A phenylalanine in a loop of the target offers a binder two kinds of contact: a ring to lean against and a backbone to hydrogen bond with. Beside it lies a patch of nonpolar side chains bordered by charged ones. The target is a DUF3806 domain-containing protein from Microbacterium, and the binder is a 91-residue minibinder. Every structure and outcome here comes from computation, not from measurement.

Target sequence: MDARREWVWASVSADAPLDRSDNRTALSVIAALVAEVRPDETWKLQSLGIVFGDVLARVTGAEWVQVDDELGSDPALRFGGPDDLAFPMTMISKRMEAGEDVDVLELFRDVATALGEAQAQ

Starting design: SKKIPEEEKRKLFNKVIKEIYQLALFDPPSPEAEKAYLEELGELLKKAIEYLEEKDLKKIHEKIKSYPKFYEEALKNPDLKKFLEEVEKNY

Folding the sequences together gives this model.
């Protein structure tokens, strides 16, 4: 996951250092890169998904975990019990690969709201 | 609908909504996970028809329709399609 984060932040040019911990800055960087990354560039799209998940974790209090199954290990945000999992790494890539236009801010609001509702249960 | 305590209706409704989020918004990590999540939602929707009030069934139907790609996939699943058709009879 660290290599994916480094790629995202290294891929933007700025006149001044960007604050990686600022949620608005992170979402703006993701939105800018979504406009430049092709739908078949899966590793890049998933790297955007990891940073997107970092913002979700900060806003919602959900925690990164590794989820193991017979086919491998996937990063997830846990928002409750062991089965309350979201998978931000593919949220952008699956939509882009399906030919959808991704509005990153709108997607973020929808996912963050749903996570908040699910946690209040 | 059959009668159960209001608290149990709220738990069932919330479980249904959470499973819809997992399928439509939180995205399953694999085709196998997607299949398992769809089976779970199908069973929950059968319980929803049995126990939840019409107002809650309409909200579930509206939530599924609010995700157009998921709605299209739901029409291909027998249990989800049956739920959607049952609720639409009452519109």

The loop phenylalanine is the target's Phe87, and the binder meets the site mainly with its first helix and the loop that follows. Each step makes replacements in the parent sequence, meaning the best design so far, and is judged against it.

Step 1 changes Phe26 to Tyr and Lys69 to Arg. The predicted grip on the target loosens sharply. In the parent, Phe26 of the first helix nestles among the target's Phe79, Ala86, Val111, Ala114 and Leu115, and shares a backbone hydrogen bond with its Phe87. Lys69, in the fourth helix, rests against the target's Glu100. The variant cannot be placed reliably. A hydroxyl may be costly in such nonpolar surroundings, but either replacement could be responsible.

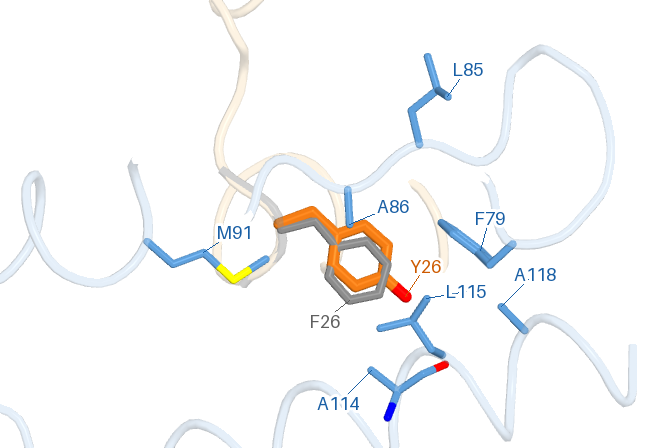
Phe26 to Tyr near the target's Phe79, Ala86 and Leu115, with the old side chain gray, the new one orange and target residues blue. Here and below, any dashes link polar atoms that lie close in one sampled model; the text follows the consensus of the predictions, so the two can differ.

Step 2 changes Phe26 to Leu and Pro29 to Lys. Modelled binding is diminished, and the binder's position becomes uncertain. Leucine stays nonpolar but probably fills less of the space the ring occupied. Lysine, meanwhile, puts a flexible, charged chain where the loop's Pro29 lay against the target's Phe87. The two effects cannot be separated.

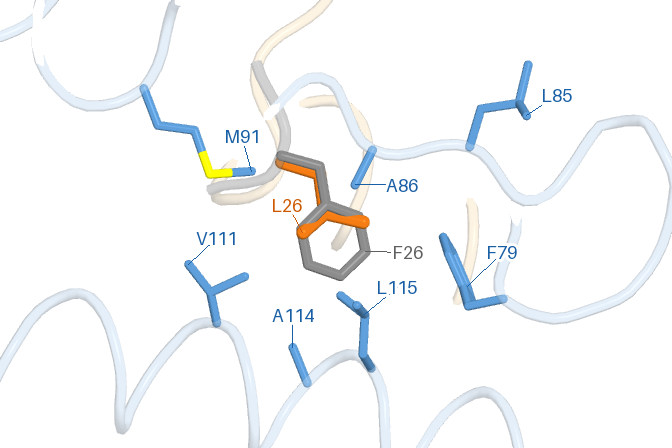
Phe26 to Leu among the target's Phe79, Val111, Ala114 and Leu115.

Step 3 changes Tyr21 to Glu and Glu32 to Asp. The computed outcome is a large loss, with no dependable arrangement of the complex. Tyr21, on the first helix, covers the target's Ala114 and hydrogen bonds to its Glu117. Glutamate would remove that cover and set like charges together. Since Glu32 has no lasting contact with the target, position 21 is the likelier cause.

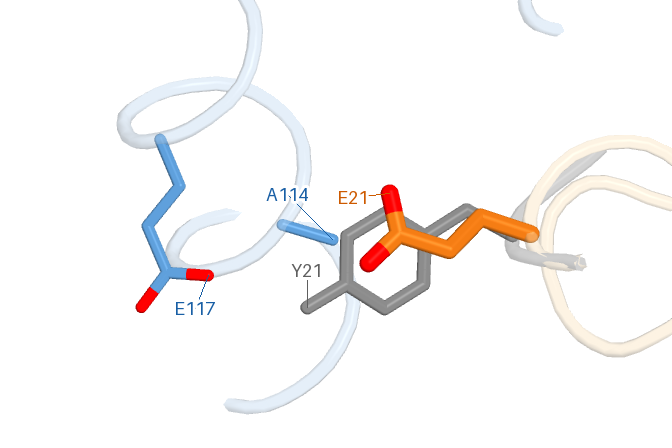
Tyr21 to Glu beside the target's Ala114 and Glu117.

Step 4 changes Tyr21 to Asn and Pro29 to Glu. The variant's grip is predicted to be far looser, and it finds no convincing placement. Asparagine can hydrogen bond, but may be too short to reach the target's Glu117 or shield its Ala114. The proline that met the target's Phe87 is also gone, so the blame remains shared.

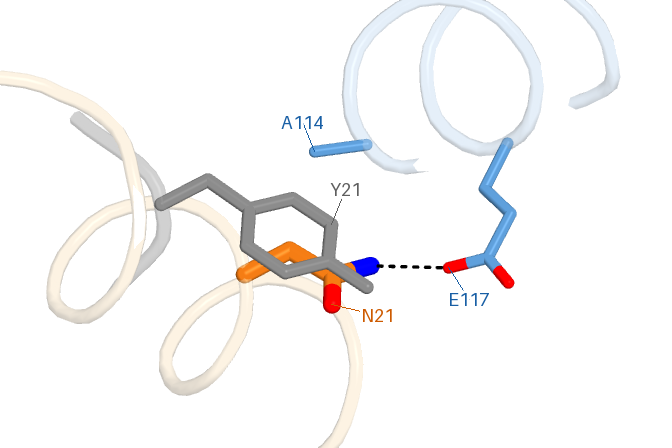
Tyr21 to Asn, shown with the target's Ala114 and Glu117.

Step 5 changes Lys18 to Arg and Pro29 to Ser. Predicted binding is greatly diminished. Lys18, on the first helix, forms a salt bridge with the target's Asp84, which arginine could in principle retain. Serine has neither proline's nonpolar ring nor its restraint on the backbone. That makes position 29 the stronger suspect, although the model is too uncertain to show what either new residue does.

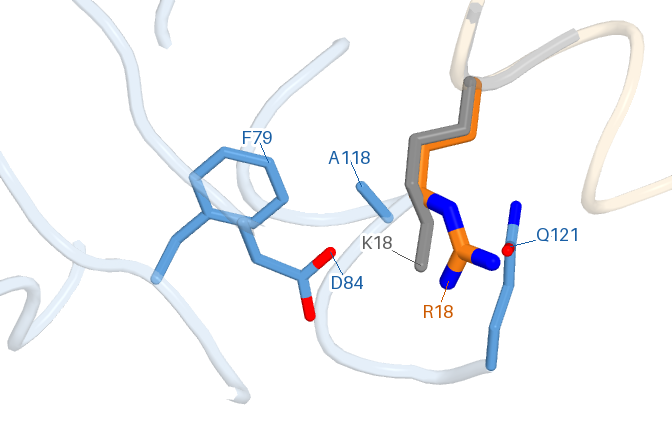
Lys18 to Arg, laid onto the parent's pose, near the target's Phe79, Asp84 and Gln121.

Step 6 changes Gln22 to Met and Lys47 to Glu. The modelled result is a gain. Gln22, on the first helix, hydrogen bonded to the backbone of the target's Leu85, whereas methionine lies against the target's Phe79. A flexible, sulfur-containing chain suits an aromatic ring and may extend the nonpolar interface. Position 47, in the second helix, stays clear of the target, though it may contribute indirectly. Both replacements enter the parent sequence.

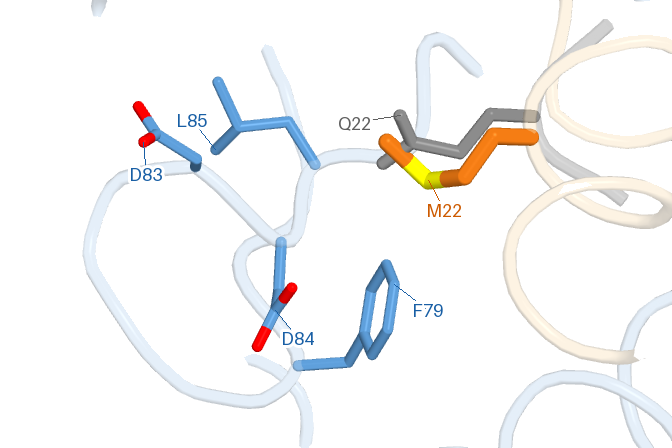
Gln22 to Met near the target's Phe79, Asp84 and Leu85.

Step 7 changes Met22 back to Gln and Leu75 to Lys. The computed grip loosens. Glutamine gives up the packing against the target's Phe79, only grazing that ring and the target's Asp83, Asp84 and Leu85. This supports a preference for methionine without proving it, because losing Leu75, away from the interface in the fourth helix, could disturb the binder itself.

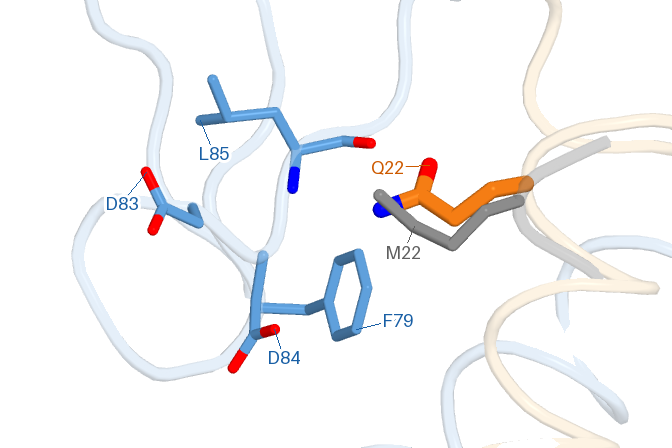
Met22 to Gln with the target's Phe79, Asp83, Asp84 and Leu85.

Step 8 changes Asp27 to Trp. Expected binding is severely diminished, and no trustworthy complex emerges. In the parent, this loop aspartate lies against the target's Lys94 and forms a salt bridge with its Arg95. A small acid complements these basic neighbours, while tryptophan probably costs both the charge pairing and the close fit.

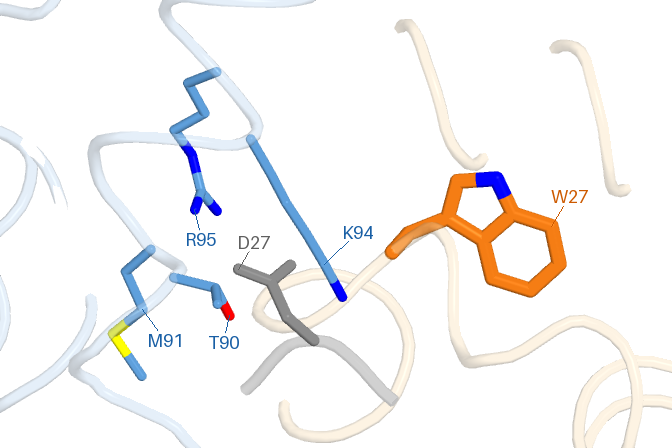
Asp27 to Trp, laid onto the parent's pose, near the target's Met91, Lys94 and Arg95.

Step 9 changes Phe26 to Tyr and Pro29 to Asp. Relative to the parent, the prediction is a heavy loss, with the binding geometry unresolved. A hydroxyl is added where Phe26 met nonpolar target residues, and a charge where Pro29 met the target's Phe87. Either could spoil the packing.

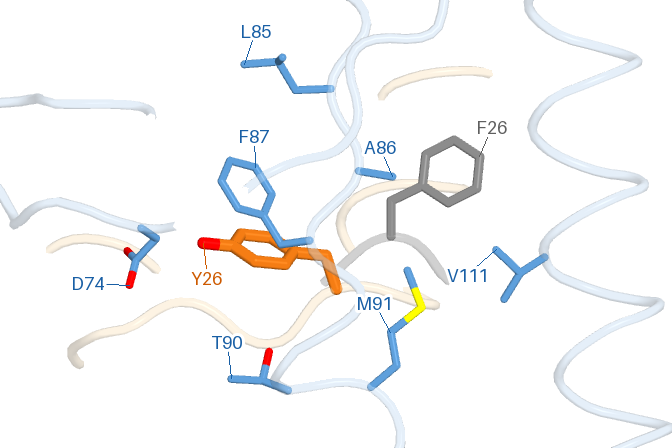
Phe26 to Tyr with the target's Ala86, Phe87, Met91 and Val111.

Step 10 changes Leu25 to Ala and Lys82 to Val. The grip loosens in the model. Leu25, on the first helix, packs against the target's Asp110 and Val111, but alanine only brushes its Val111 and Ala114. The binder appears to shift: Tyr21 gains contact with the target's Ala118 and Lys63 pairs with its Glu117, while Phe26 loses the backbone bond to the target's Phe87. Lost bulk at position 25 is a plausible cause, though Val82, off the interface in the fifth helix, is not cleared.

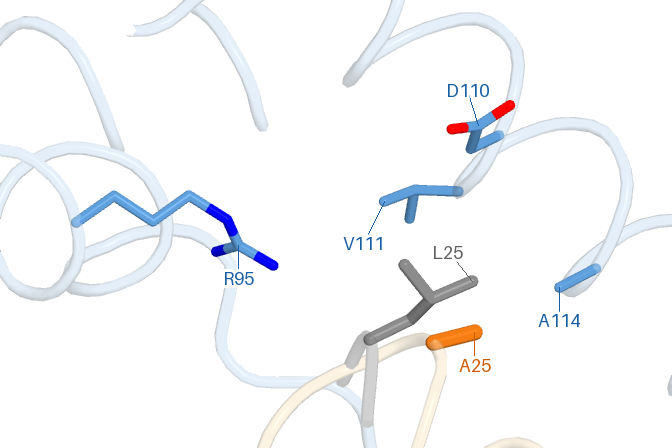
Leu25 to Ala beside the target's Asp110, Val111 and Ala114.

Step 11 changes Pro28 to Glu and Pro29 to Ile. Computed binding is much diminished, and the variant has no reliable placement. In the starting design, Pro28's backbone hydrogen bonds to the target's Lys94. Isoleucine keeps position 29 nonpolar for the target's Phe87, but removing both prolines probably lets the loop lose its shape.

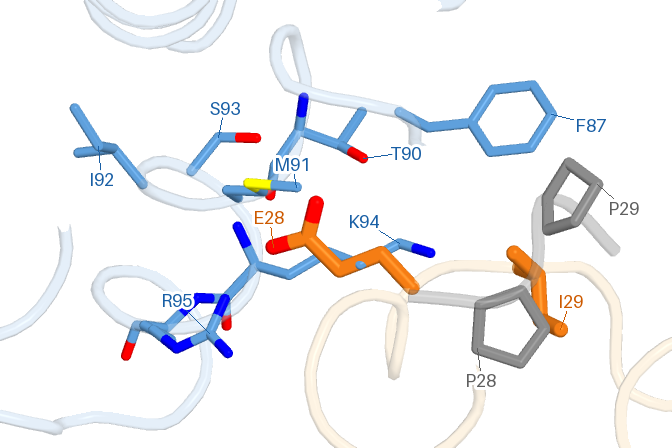
Pro28 to Glu and Pro29 to Ile, laid onto the parent's pose, near the target's Phe87, Lys94 and Arg95.

Step 12 changes Pro29 to Glu alone. The predicted outcome is a large loss, again without a credible complex. Proline presumably serves both by stiffening the loop and by resting its ring on the target's Phe87. Because this replacement is damaging by itself, step 4 says little about asparagine at position 21, and the other pairs involving Pro29 deserve similar caution.

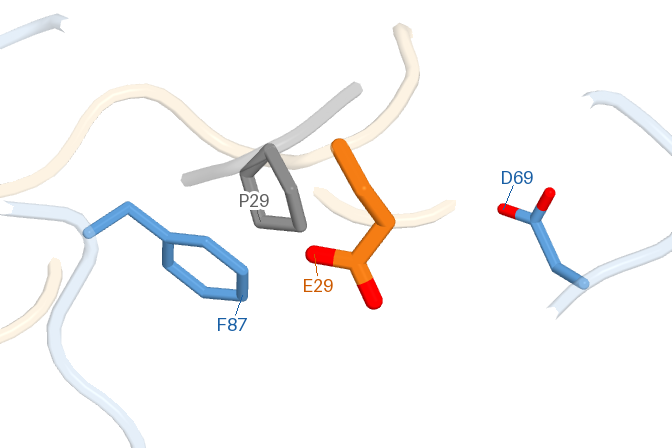
Pro29 to Glu, laid onto the parent's pose, with the target's Asp69 and Phe87.

Step 13 changes Leu25 to Phe. The modelled grip loosens drastically, leaving the binder's placement in doubt. The space that leucine fills against the target's Asp110 and Val111 may not admit a rigid ring. Together with the alanine variant, this suggests a position that needs a nonpolar side chain of intermediate size.

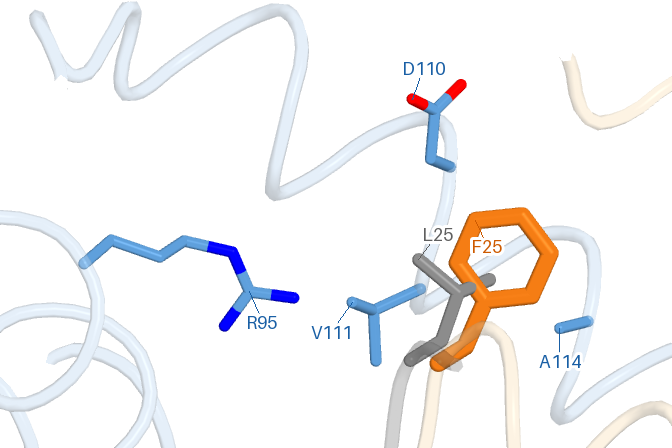
Leu25 to Phe near the target's Arg95, Asp110 and Val111.

Step 14 changes Asn14 to Tyr. Predicted binding is essentially preserved. Both side chains lie against the target's Gln121, at the edge of the site, where there seems to be room for a ring but little reward. Elsewhere, Asp27 trades its salt bridge with the target's Arg95 for one with its Lys94, and gains packing and a hydrogen bond with its Thr90. The parent keeps Asn14.

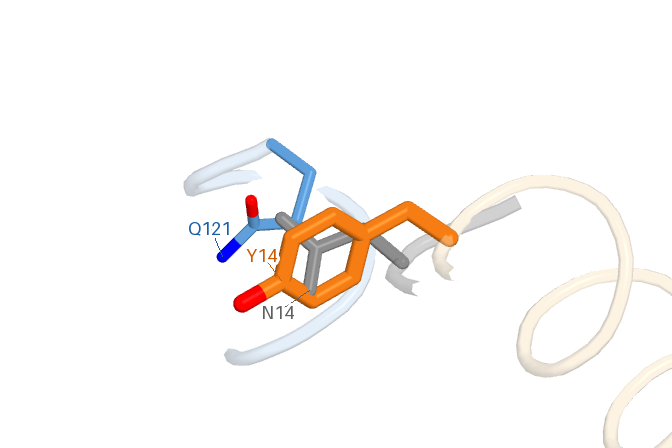
Asn14 to Tyr beside the target's Gln121.

Step 15 changes Ala36 to Glu and Tyr37 to Lys. The computed outcome is a gain. Both positions lie in the second helix, and neither has a persistent target contact before or after. Met22 now also touches the target's Asp84, but the contacts do not really explain the improvement, nor which replacement supplies it. Both are carried forward.

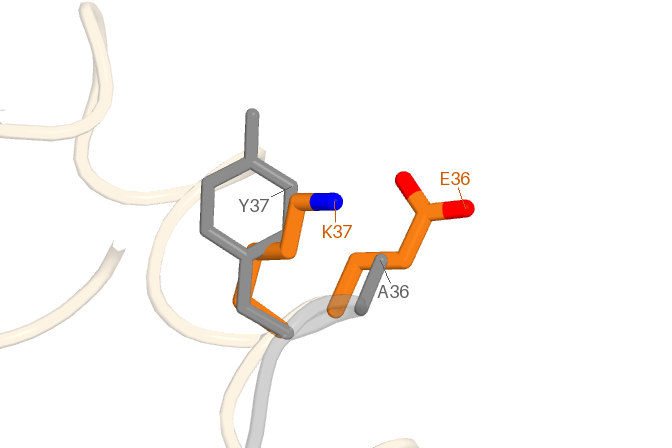
Ala36 to Glu and Tyr37 to Lys, with no target residue close enough to be drawn.

Step 16 changes Tyr21 to Ile and Lys69 to Ser. The predicted grip loosens greatly, and no arrangement is well supported. Tyr21 packs against the target's Ala114 and Glu117 and hydrogen bonds to the latter, which an isoleucine side chain cannot do. Serine also removes the long chain that met the target's Glu100, so there are two possible causes.

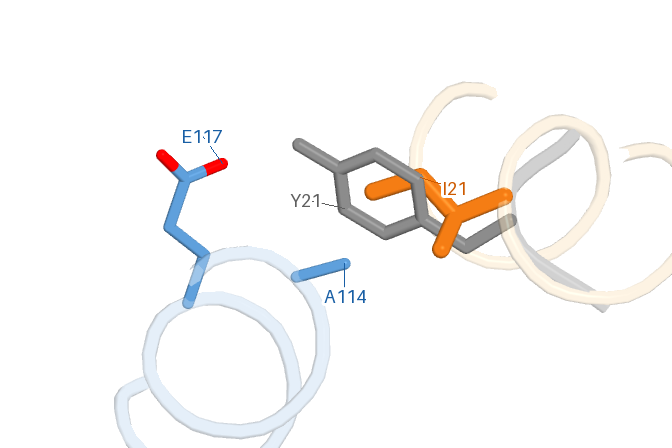
Tyr21 to Ile, laid onto the parent's pose, with the target's Ala114 and Glu117.

Step 17 changes Lys69 to Ser alone. Modelled binding is strongly diminished. Serine hydrogen bonds to the target's Glu100 in place of lysine's packing, and Met22 loses contact with the target's Asp84. The new bond apparently cannot make up for lysine's reach and positive charge beside an acid. This loss could also account for step 16 without any help from isoleucine.

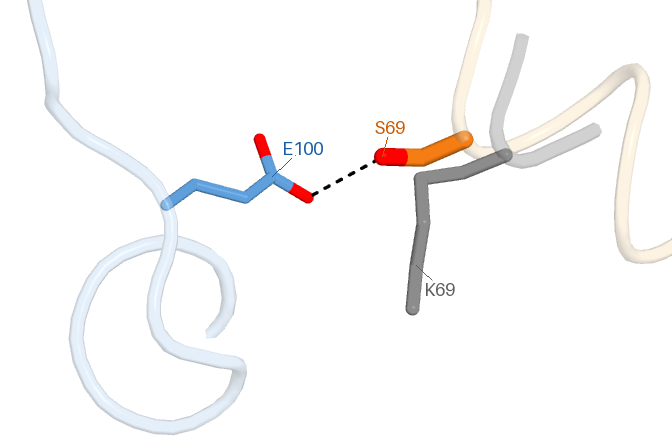
Lys69 to Ser beside the target's Glu100.

Step 18 changes Glu19 to Val. Against the parent, the prediction is a gain. Neither residue at this first-helix position keeps contact with the target, but the neighbouring Lys18 now packs against the target's Asp84 as Met22 leaves it. Removing an acid may free Lys18 or ease repulsion from this acidic loop, though that is inference. Val19 joins the parent sequence.

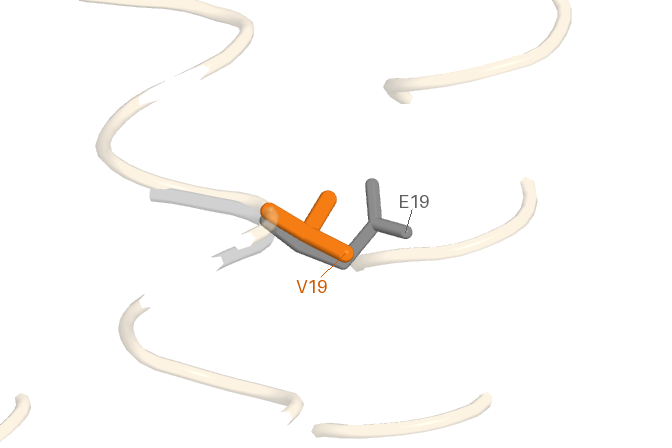
Glu19 to Val, with no target residue near enough to appear.

Step 19 changes Pro28 to Val. The expected grip loosens markedly, and the complex can no longer be modelled with confidence. Pro28 has no steady target contact in this parent, so lost packing is no explanation. More likely, its constrained backbone positions the flanking Asp27 and Pro29.

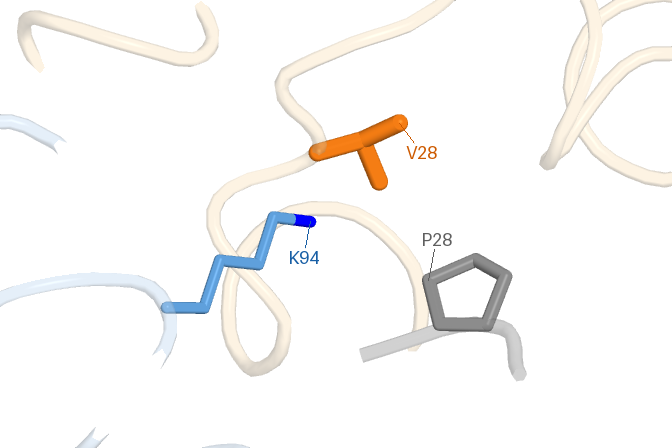
Pro28 to Val, laid onto the parent's pose, near the target's Lys94.

The best design is the one from step 18, carrying Val19, Met22, Glu36, Lys37 and Glu47. It is predicted to bind far better than the starting design, and its interface is modelled with confidence.

Final design: SKKIPEEEKRKLFNKVIKVIYMLALFDPPSPEAEKEKLEELGELLKEAIEYLEEKDLKKIHEKIKSYPKFYEEALKNPDLKKFLEEVEKNY

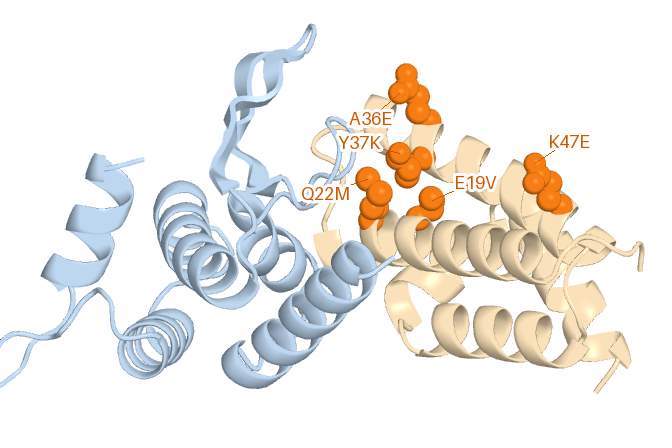
The whole final complex, with the target pale blue, the binder pale orange and side chains that differ from the start as orange spheres.

For this target, the predictions favor a nonpolar centre on the binder's first helix: Phe26 in the patch around the target's Phe79, Val111 and Leu115, a medium-sized Leu25 against its Val111, and probably Met22 on its Phe79. Tyr21 suits the target's Ala114 and Glu117, although neither it nor Phe26 was replaced alone. In the loop, the predictions favor both prolines, with Pro29 on the target's Phe87, and a small acid at position 27 facing the target's Lys94 and Arg95. Lys18 and Lys69 supply long, positive partners for the target's Asp84 and Glu100.

Outside the direct contacts, valine is favored over glutamate at position 19, as is the pair Glu36 and Lys37, while position 14 tolerates a ring. The predictions argue against bulky aromatics at positions 25 and 27, replacement of either loop proline, serine at position 69 and, less certainly, polar groups in the nonpolar centre.